# Substitutions in a nanobody directed at a REP-associated tyrosine transposase

The target is a REP-associated tyrosine transposase from Gammaproteobacteria.

Target sequence: MSRYRRAHVPGATYFFTVNLLNRRSDLLVRHVDLLRETVRATRSRHPFHIDAWVVLPDHMHCVWTLPDGNADFALRWKVIKFAFARRLPKTEILTATQRSRGERGIWQRRYWEHLIQDELDYRHHVDYVHRKYAIHEHHLLTAGCFV

Starting nanobody (numbered sequentially, not by an antibody scheme): QVQLQESGGGLVQAGGSLTLSCAVSGLTSSVNALGWFRQAPGKEREFVAAIDRISSSTYYTDSVKGRFTISRDNAKNTVFLQMNSLKPEDTAVYYCAAFSGGTSSFDFGVDAVDYWGQGTQVTVSS

In silico complex, binder last:
């Protein structure tokens, strides 16, 4: 069984780190079921393969493989971030200044993205995600982040 | 709390070399790359070099390619910038930087930096 899929799936594979705006928060783990639901719904409408995903209190890391001919990870993140932020309880809503930024009042505006270059690069990033899960095993994984 | 402390700056003659160091503490998994920016008098802070924490891939602004080398000692949580063939145009305050998010691959603007060091002066005399 191949553990590296770039050669068999023509779409690109990416590594992401996505952060909350509030870096002292544990919001992602407190609402991990909501996050899992939003990812599942997003994948239904905008398919992608989850190679690895770990959710930490204030940020997450993942490796995705996008469908052939479709590289729009920005749309997928926009949908996930918006759907998650919209459904949070009002007690989680940030200040008026942060709220005027919409879903970005919850999320750091930009995220880290890295196009996977080759099999060694893929292994390094997937292993990184798995190590973060092993170190933080008291934190739950989201939907589709089974290692 | 991520803390970055630079050292190794100073005065050097054109054609000379310096090694900058950045001691990093409190580094969390939300930080994806470490690097260096510089700010010359009267100018905006500009990207110099970065190293990816996972892949160890390195990135350089064009004006320093072939002269500067970024490296990292994972055991000591230290990032280095080896600066060779220094020119008067390299005179600046050099800042260590940590990128936690908001950076597309190969786009290292100031808006992608979450944590800055205090800066160390490098002066290259002609």
């Amino acid at each position: 069984m191949s553990r590296y899929r770039r050669a068999h799936v023509p779409g690109a594979t990416y590594f992401f780190t996505v952060n909350l705006l509030n870096r002292r928060s544990d919001l992602l783990v407190r609402h991990v079921d909501l996050l899992r639901e939003t990812v599942r719904a997003t994948r239904s409408r905008h398919p992608f393969h989850i190679d690895a995903w770990v959710v930490l209190p204030d940020h997450m890391h993942c490796v995705w493989t996008l469908p052939d001919g479709n590289a729009d990870f920005a749309l997928r993140w926009k949908v996930i971030k918006f759907a998650f932020a919209r459904r949070l309880p009002k007690t989680e809503i940030l200040t008026a200044t942060q709220r005027s930024r919409g879903e970005r009042g919850i999320w750091q505006r930009r995220y880290w993205e890295h196009l996977i270059q080759d099999e060694l690069d893929y292994r390094h990033h997937v292993d990184y995600v798995h190590r973060k899960y092993a170190i933080h095993e008291h934190h739950l994984l989201t939907a589709g982040c089974f290692v | 709390q991520v803390q970055l402390q630079e050292s190794g700056g100073g005065l050097v003659q054109a054609g000379g070399s310096l090694t900058l160091s950045c001691a990093v503490s409190g580094l969390t998994s939300s930080v994806n790359a470490l690097g260096w920016f510089r700010q010359a008098p009267g100018k905006e802070r500009e990207f110099v070099a970065a190293i990816d924490r996972i892949s160890s891939s390195t990135y350089y602004t064009d004006s320093v390619k072939g002269r500067f080398t970024i490296s990292r000692d994972n055991a000591k949580n230290t990032v280095f910038l080896q600066m060779n063939s220094l020119k008067p145009e390299d005179t600046a305050v050099y800042y260590c930087a940590a990128f936690s998010g908001g950076t597309s691959s190969f786009d290292f603007g100031v808006d992608a930096v979450d944590y800055w060091g205090q800066g160390t002066q490098v002066t290259v005399s002609s």

All structures and outcomes are computed rather than measured, so every statement about binding is a prediction.

## S30V/S100T/T103S

Compared with the starting nanobody, S30V/S100T/T103S is predicted to enhance affinity. In CDR1, Val30 gives up serine's hydrogen bond to target Arg23 and packs against Asn19 as well as His59. In CDR3, two marginal positions gain hydrogen bonds: Thr100 to target Asn19 and Gln108, and Ser103 to target Glu113. No single substitution can be credited, but together they become the parent sequence.

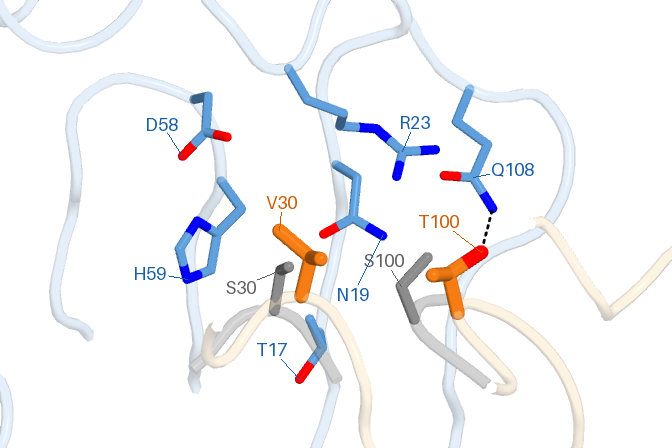
S100T and S30V near target Asn19, His59 and Gln108, with old side chains gray, new ones orange and target residues blue. Here and below, any dashes link polar atoms that lie close in one sampled model; the text counts only contacts that most of the models share.

## S29F/I54V

The predicted binding outlook for S29F/I54V is far poorer, and no reliable pose emerges. In the parent sequence, Ser29 hydrogen-bonds to target His59 and His61, while Ile54 in CDR2 rests on target Phe15, His125 and Tyr128. Phenylalanine lacks the hydroxyl, and valine may underfill the aromatic patch.

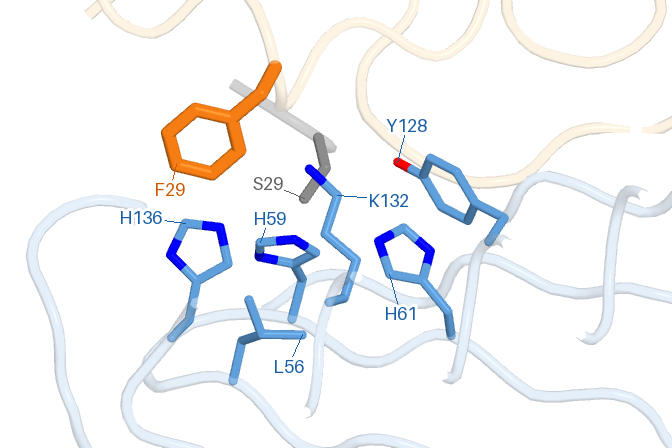
S29F, overlaid on the earlier pose, near target His59, His61 and Tyr128.

## I54F/G102A/Y115I

For I54F/G102A/Y115I, the model expects binding to fall sharply and cannot place the nanobody confidently. Phe54 may crowd the patch that isoleucine fits. Ala102 could disturb glycine's backbone pairing with target Tyr111 and Glu113, and Ile115 cannot supply tyrosine's hydrogen bond to target Arg23.

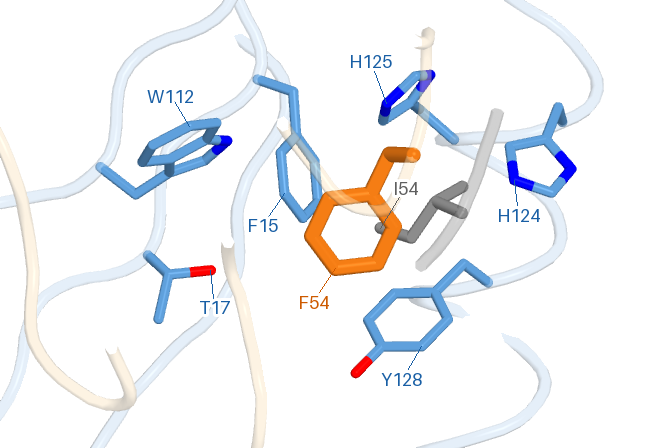
I54F beside target Phe15, His125 and Tyr128.

## S105K/A112G

S105K/A112G registers a gain in predicted affinity. The contacts explain little: in CDR3, Lys105 only grazes target Gln117, where serine made no stable contact, and Gly112 loses alanine's faint contact with target Arg110. This candidate becomes the parent sequence.

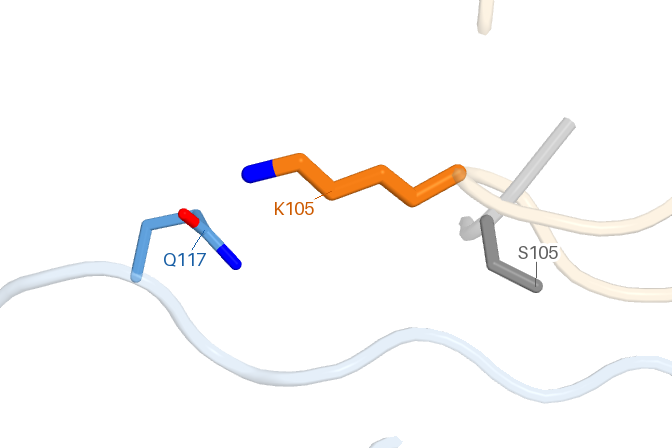
S105K near target Gln117.

## V30A/S103P

The effect of V30A/S103P is a large drop in predicted affinity. The smaller Ala30 keeps target His59 but loses Asn19. Pro103 withdraws from serine's packing on target Glu113, perhaps because its ring constrains the loop. Binder Asp107 also loses its salt bridge to target Arg110, and extra contacts at binder Ser29 do not appear to compensate.

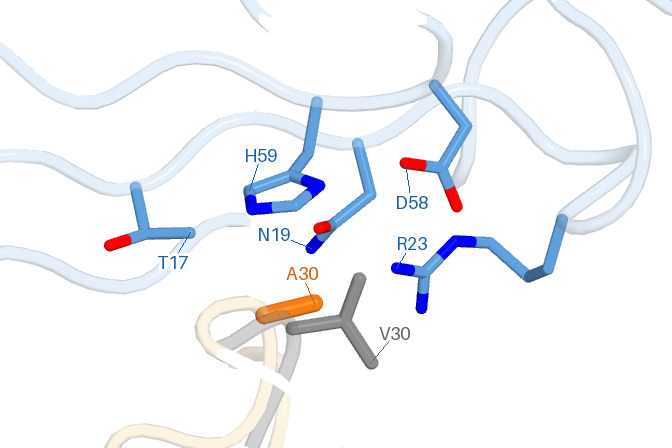
V30A near target Asn19 and His59.

## D52L/D111A

Relative to the parent sequence, D52L/D111A is predicted to reduce affinity greatly, leaving no dependable pose. Binder Asp52 only brushes target Trp112 and His114, whereas Asp111 forms salt bridges with target Arg109 and Arg110. Losing that charge pairing is a plausible cause, although Leu52 may contribute.

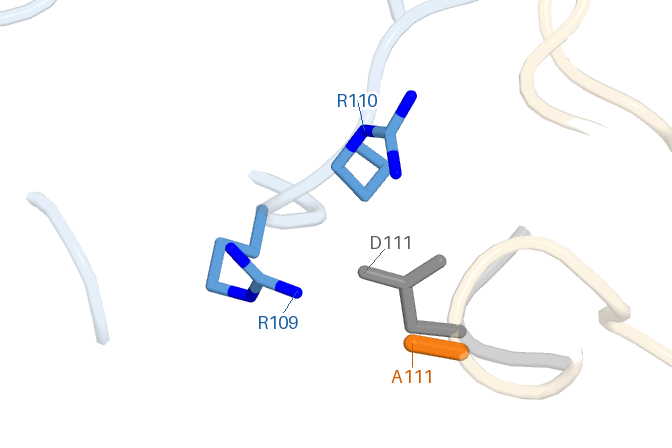
D111A, overlaid on the earlier pose, near target Arg109 and Arg110.

## S29D/S55R/D111Y

The computed outlook for S29D/S55R/D111Y is strongly negative, and its placement is unresolved. Tyr111 again removes the charge facing the target's arginines. Asp29 puts a carboxylate where serine bonds to two target histidines, and Arg55 adds bulk where serine lightly meets target Asp121 and His125.

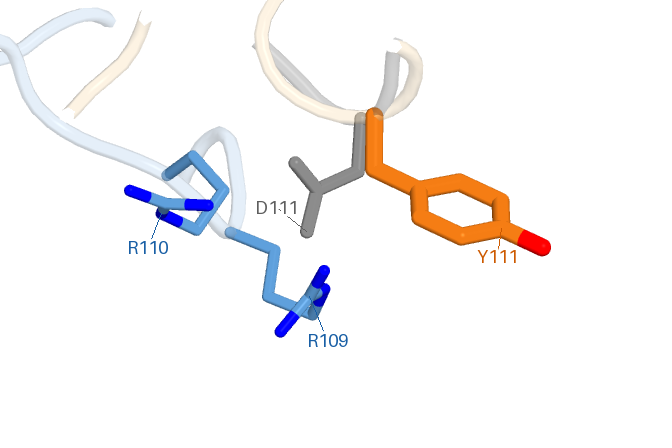
D111Y, overlaid on the earlier pose, near target Arg109 and Arg110.

## T100I/D111N

With T100I/D111N, binding is expected to fall steeply, and the nanobody adopts a different pose. Ile100 exchanges threonine's bonds to target Asn19 and Gln108 for contacts with His59 and Tyr128. Asn111 makes no lasting contact despite resembling aspartate in shape, which suggests that the charge matters.

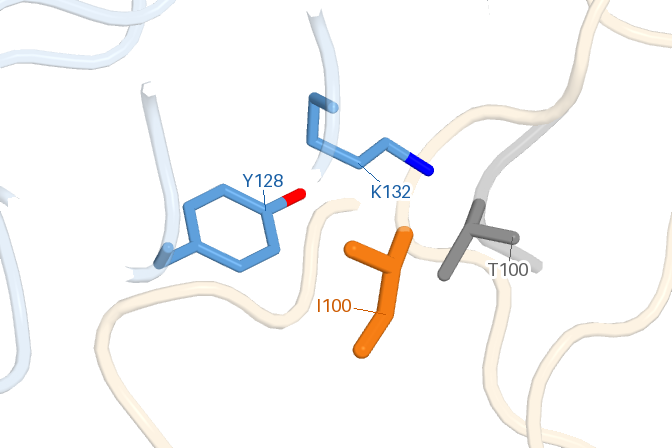
T100I near target Tyr128 and Lys132, with the old binder overlaid on the new pose.

## V30S/D114N

V30S/D114N registers a decline in predicted affinity. Returning to Ser30 keeps the packing on target His59 but forfeits that on Asn19. In CDR3, Asn114 trades aspartate's salt bridge with target Arg23 for a hydrogen bond to target Gln108, probably a weaker interaction.

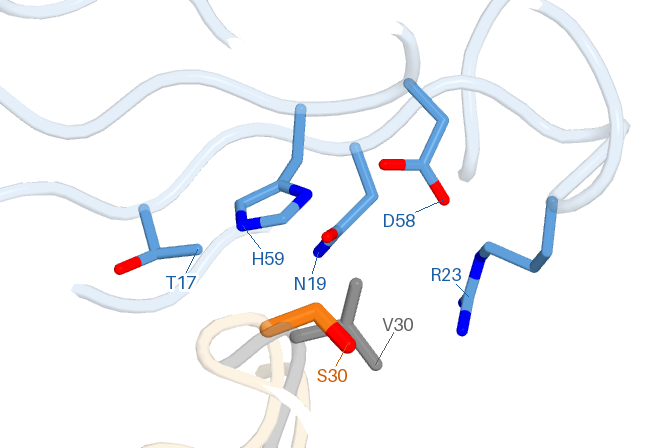
V30S near target Asn19, Arg23 and His59.

## G101L/D107Q

G101L/D107Q lowers modelled affinity considerably and shifts the pose. Leu101 packs on target Arg110, where glycine made only slight contact, while Gln107 abandons aspartate's salt bridge to that arginine and pairs with the backbone of target Tyr4. Binder Thr100 and Gly102 lose hydrogen bonds to target Gln108 and Glu113, respectively, so the new contacts seem to displace more useful ones.

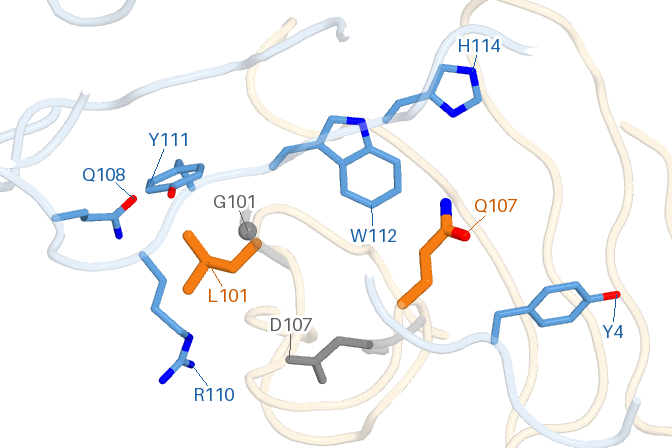
D107Q and G101L near target Tyr4 and Arg110.

## N32F/T100F/G101Q

Against the parent sequence, N32F/T100F/G101Q is predicted to weaken binding severely, with no credible pose. Binder Asn32 in CDR1 hydrogen-bonds to target Thr17 and packs on Trp112, while Thr100 bonds to target Asn19 and Gln108. The phenylalanines remove polar groups, and all three substitutions add bulk where space may be limited.

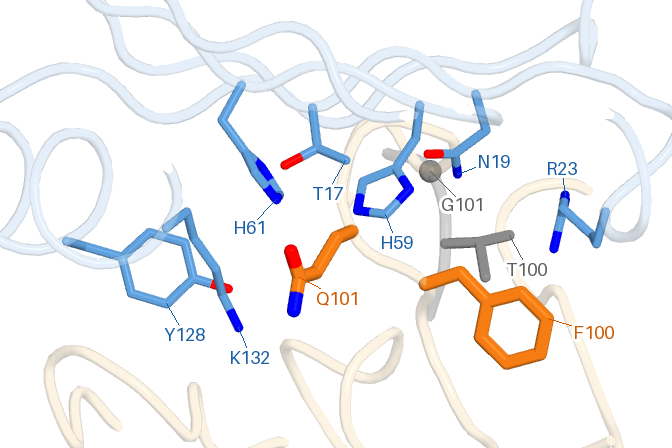
G101Q and T100F, overlaid on the earlier pose, near target Thr17, Asn19 and His59.

## V30L/G102R

The modelled outlook for V30L/G102R is much worse, and no trustworthy pose is found. Leucine may be too long for valine's place against target Asn19 and His59. Arg102 may obstruct the close approach that lets glycine pair with the backbone of target Tyr111 and Glu113.

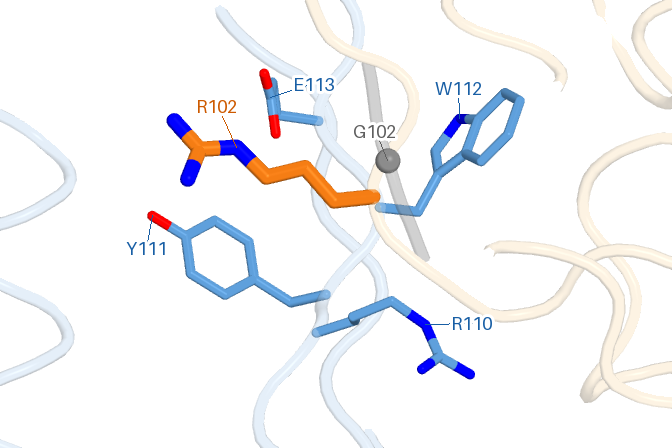
G102R beside target Arg110, Tyr111, Trp112 and Glu113.

## V30D/S57N

For V30D/S57N, the model expects a large fall in binding. Asp30 gains a salt bridge to target Arg23 but loses the packing on Asn19, and Asn57 in CDR2, previously out of steady contact, merely grazes target His114. Binder Gly102 loses both backbone bonds and Thr100 loses a bond to target Gln108, which probably outweighs the new ion pair.

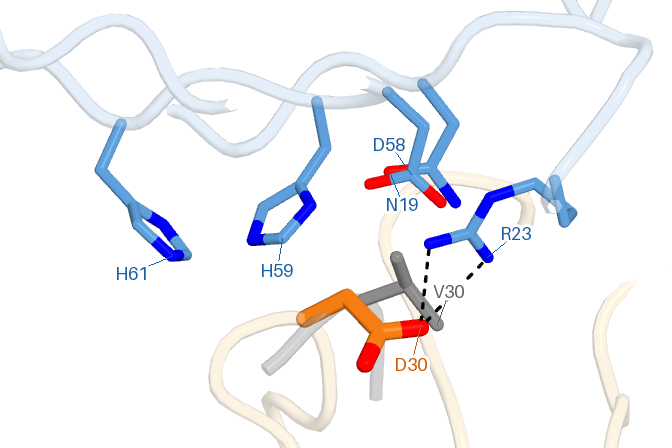
V30D near target Asn19, Arg23 and His59.

## S55N/F106G

S55N/F106G registers a rise in predicted affinity. Where serine hardly reached the target, the longer Asn55 hydrogen-bonds to target Asp121 and packs on His125. Binder position 106 makes no stable contact as either residue, although glycine could alter the shape of CDR3. This candidate becomes the parent sequence.

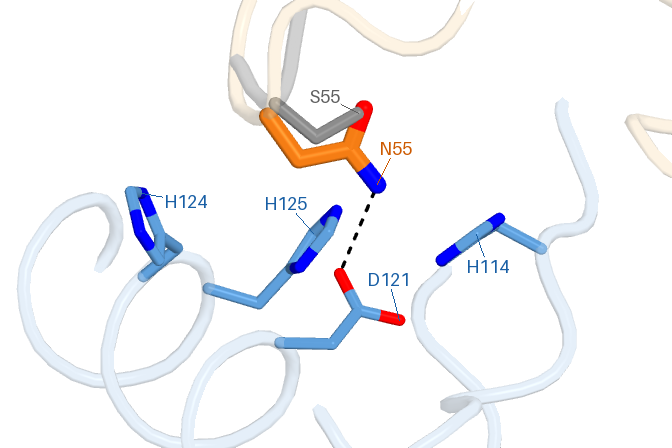
S55N near target Asp121 and His125.

## D52Y/F108D

D52Y/F108D leaves predicted affinity about unchanged. Unlike the marginal aspartate, Tyr52 packs on target Trp112, His114 and His125 and hydrogen-bonds to the last. Asp108 trades phenylalanine's packing on target Trp112 for a salt bridge to Arg110, while binder Asp107 loses its own. Gains and losses appear to cancel, and the parent sequence is retained.

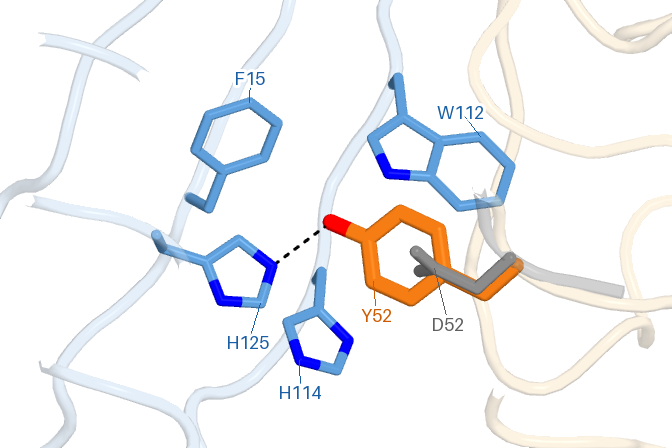
D52Y near target Trp112, His114 and His125.

## G101E/G102H/F108M

Compared with the parent sequence, G101E/G102H/F108M is predicted to reduce affinity drastically, without a convincing pose. Both glycines acquire side chains where CDR3 runs along target Tyr111 to Glu113, possibly blocking the backbone pairing. Met108 also removes an aromatic partner of target Trp112.

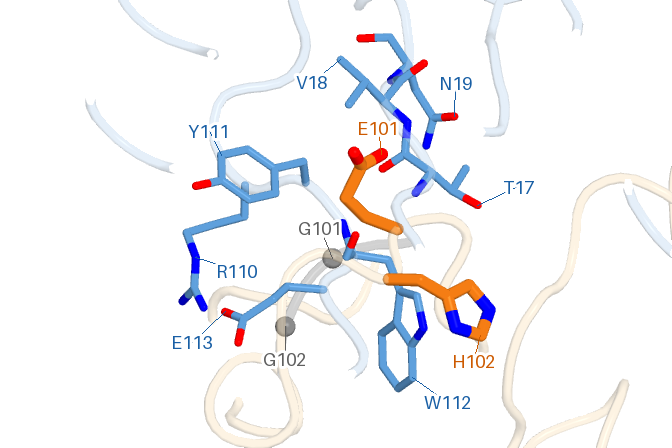
G102H and G101E, overlaid on the earlier pose, near target Arg110, Tyr111, Trp112 and Glu113.

## What the predictions favor

The best design carries S30V/S55N/S100T/T103S/S105K/F106G/A112G. It has a confidently modelled interface and is predicted to bind far better than the starting nanobody.

Final sequence: QVQLQESGGGLVQAGGSLTLSCAVSGLTSVVNALGWFRQAPGKEREFVAAIDRINSSTYYTDSVKGRFTISRDNAKNTVFLQMNSLKPEDTAVYYCAAFTGGSSKGDFGVDGVDYWGQGTQVTVSS

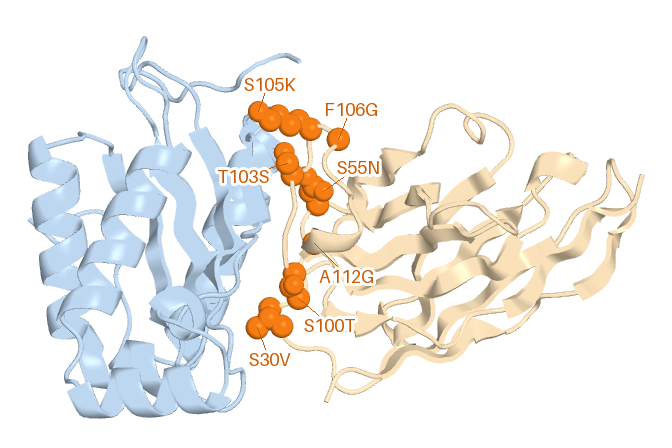
The final complex, with the target pale blue, the binder pale orange and side chains that differ from the start as orange spheres.

In CDR1, the predictions favor small polar residues, Ser29 for target His59 and His61 and Asn32 for target Thr17, with the compact Val30 against target Asn19 and His59. In CDR2, they favor Ile54 on the target's aromatic patch of Phe15, His124, His125 and Tyr128, and the amide of Asn55 beside target Asp121.

In CDR3, they favor Thr100 for target Gln108, glycines at 101 and 102, and serines at 103 and 104, with Gly102 and Ser104 pairing with the target's backbone. Complementary charges surround this segment: binder Asp107 and Asp111 meet target Arg110, Asp114 meets target Arg23, and Lys105 reaches target Glu113 in the final model. Binder Phe108 covers target Trp112.

The predictions disfavor enlarging those two glycines, neutralizing the three aspartates, placing large hydrophobic residues at binder position 100, and replacing Ser29, Val30 or Ile54. Because every candidate combines substitutions, each of these preferences remains an inference.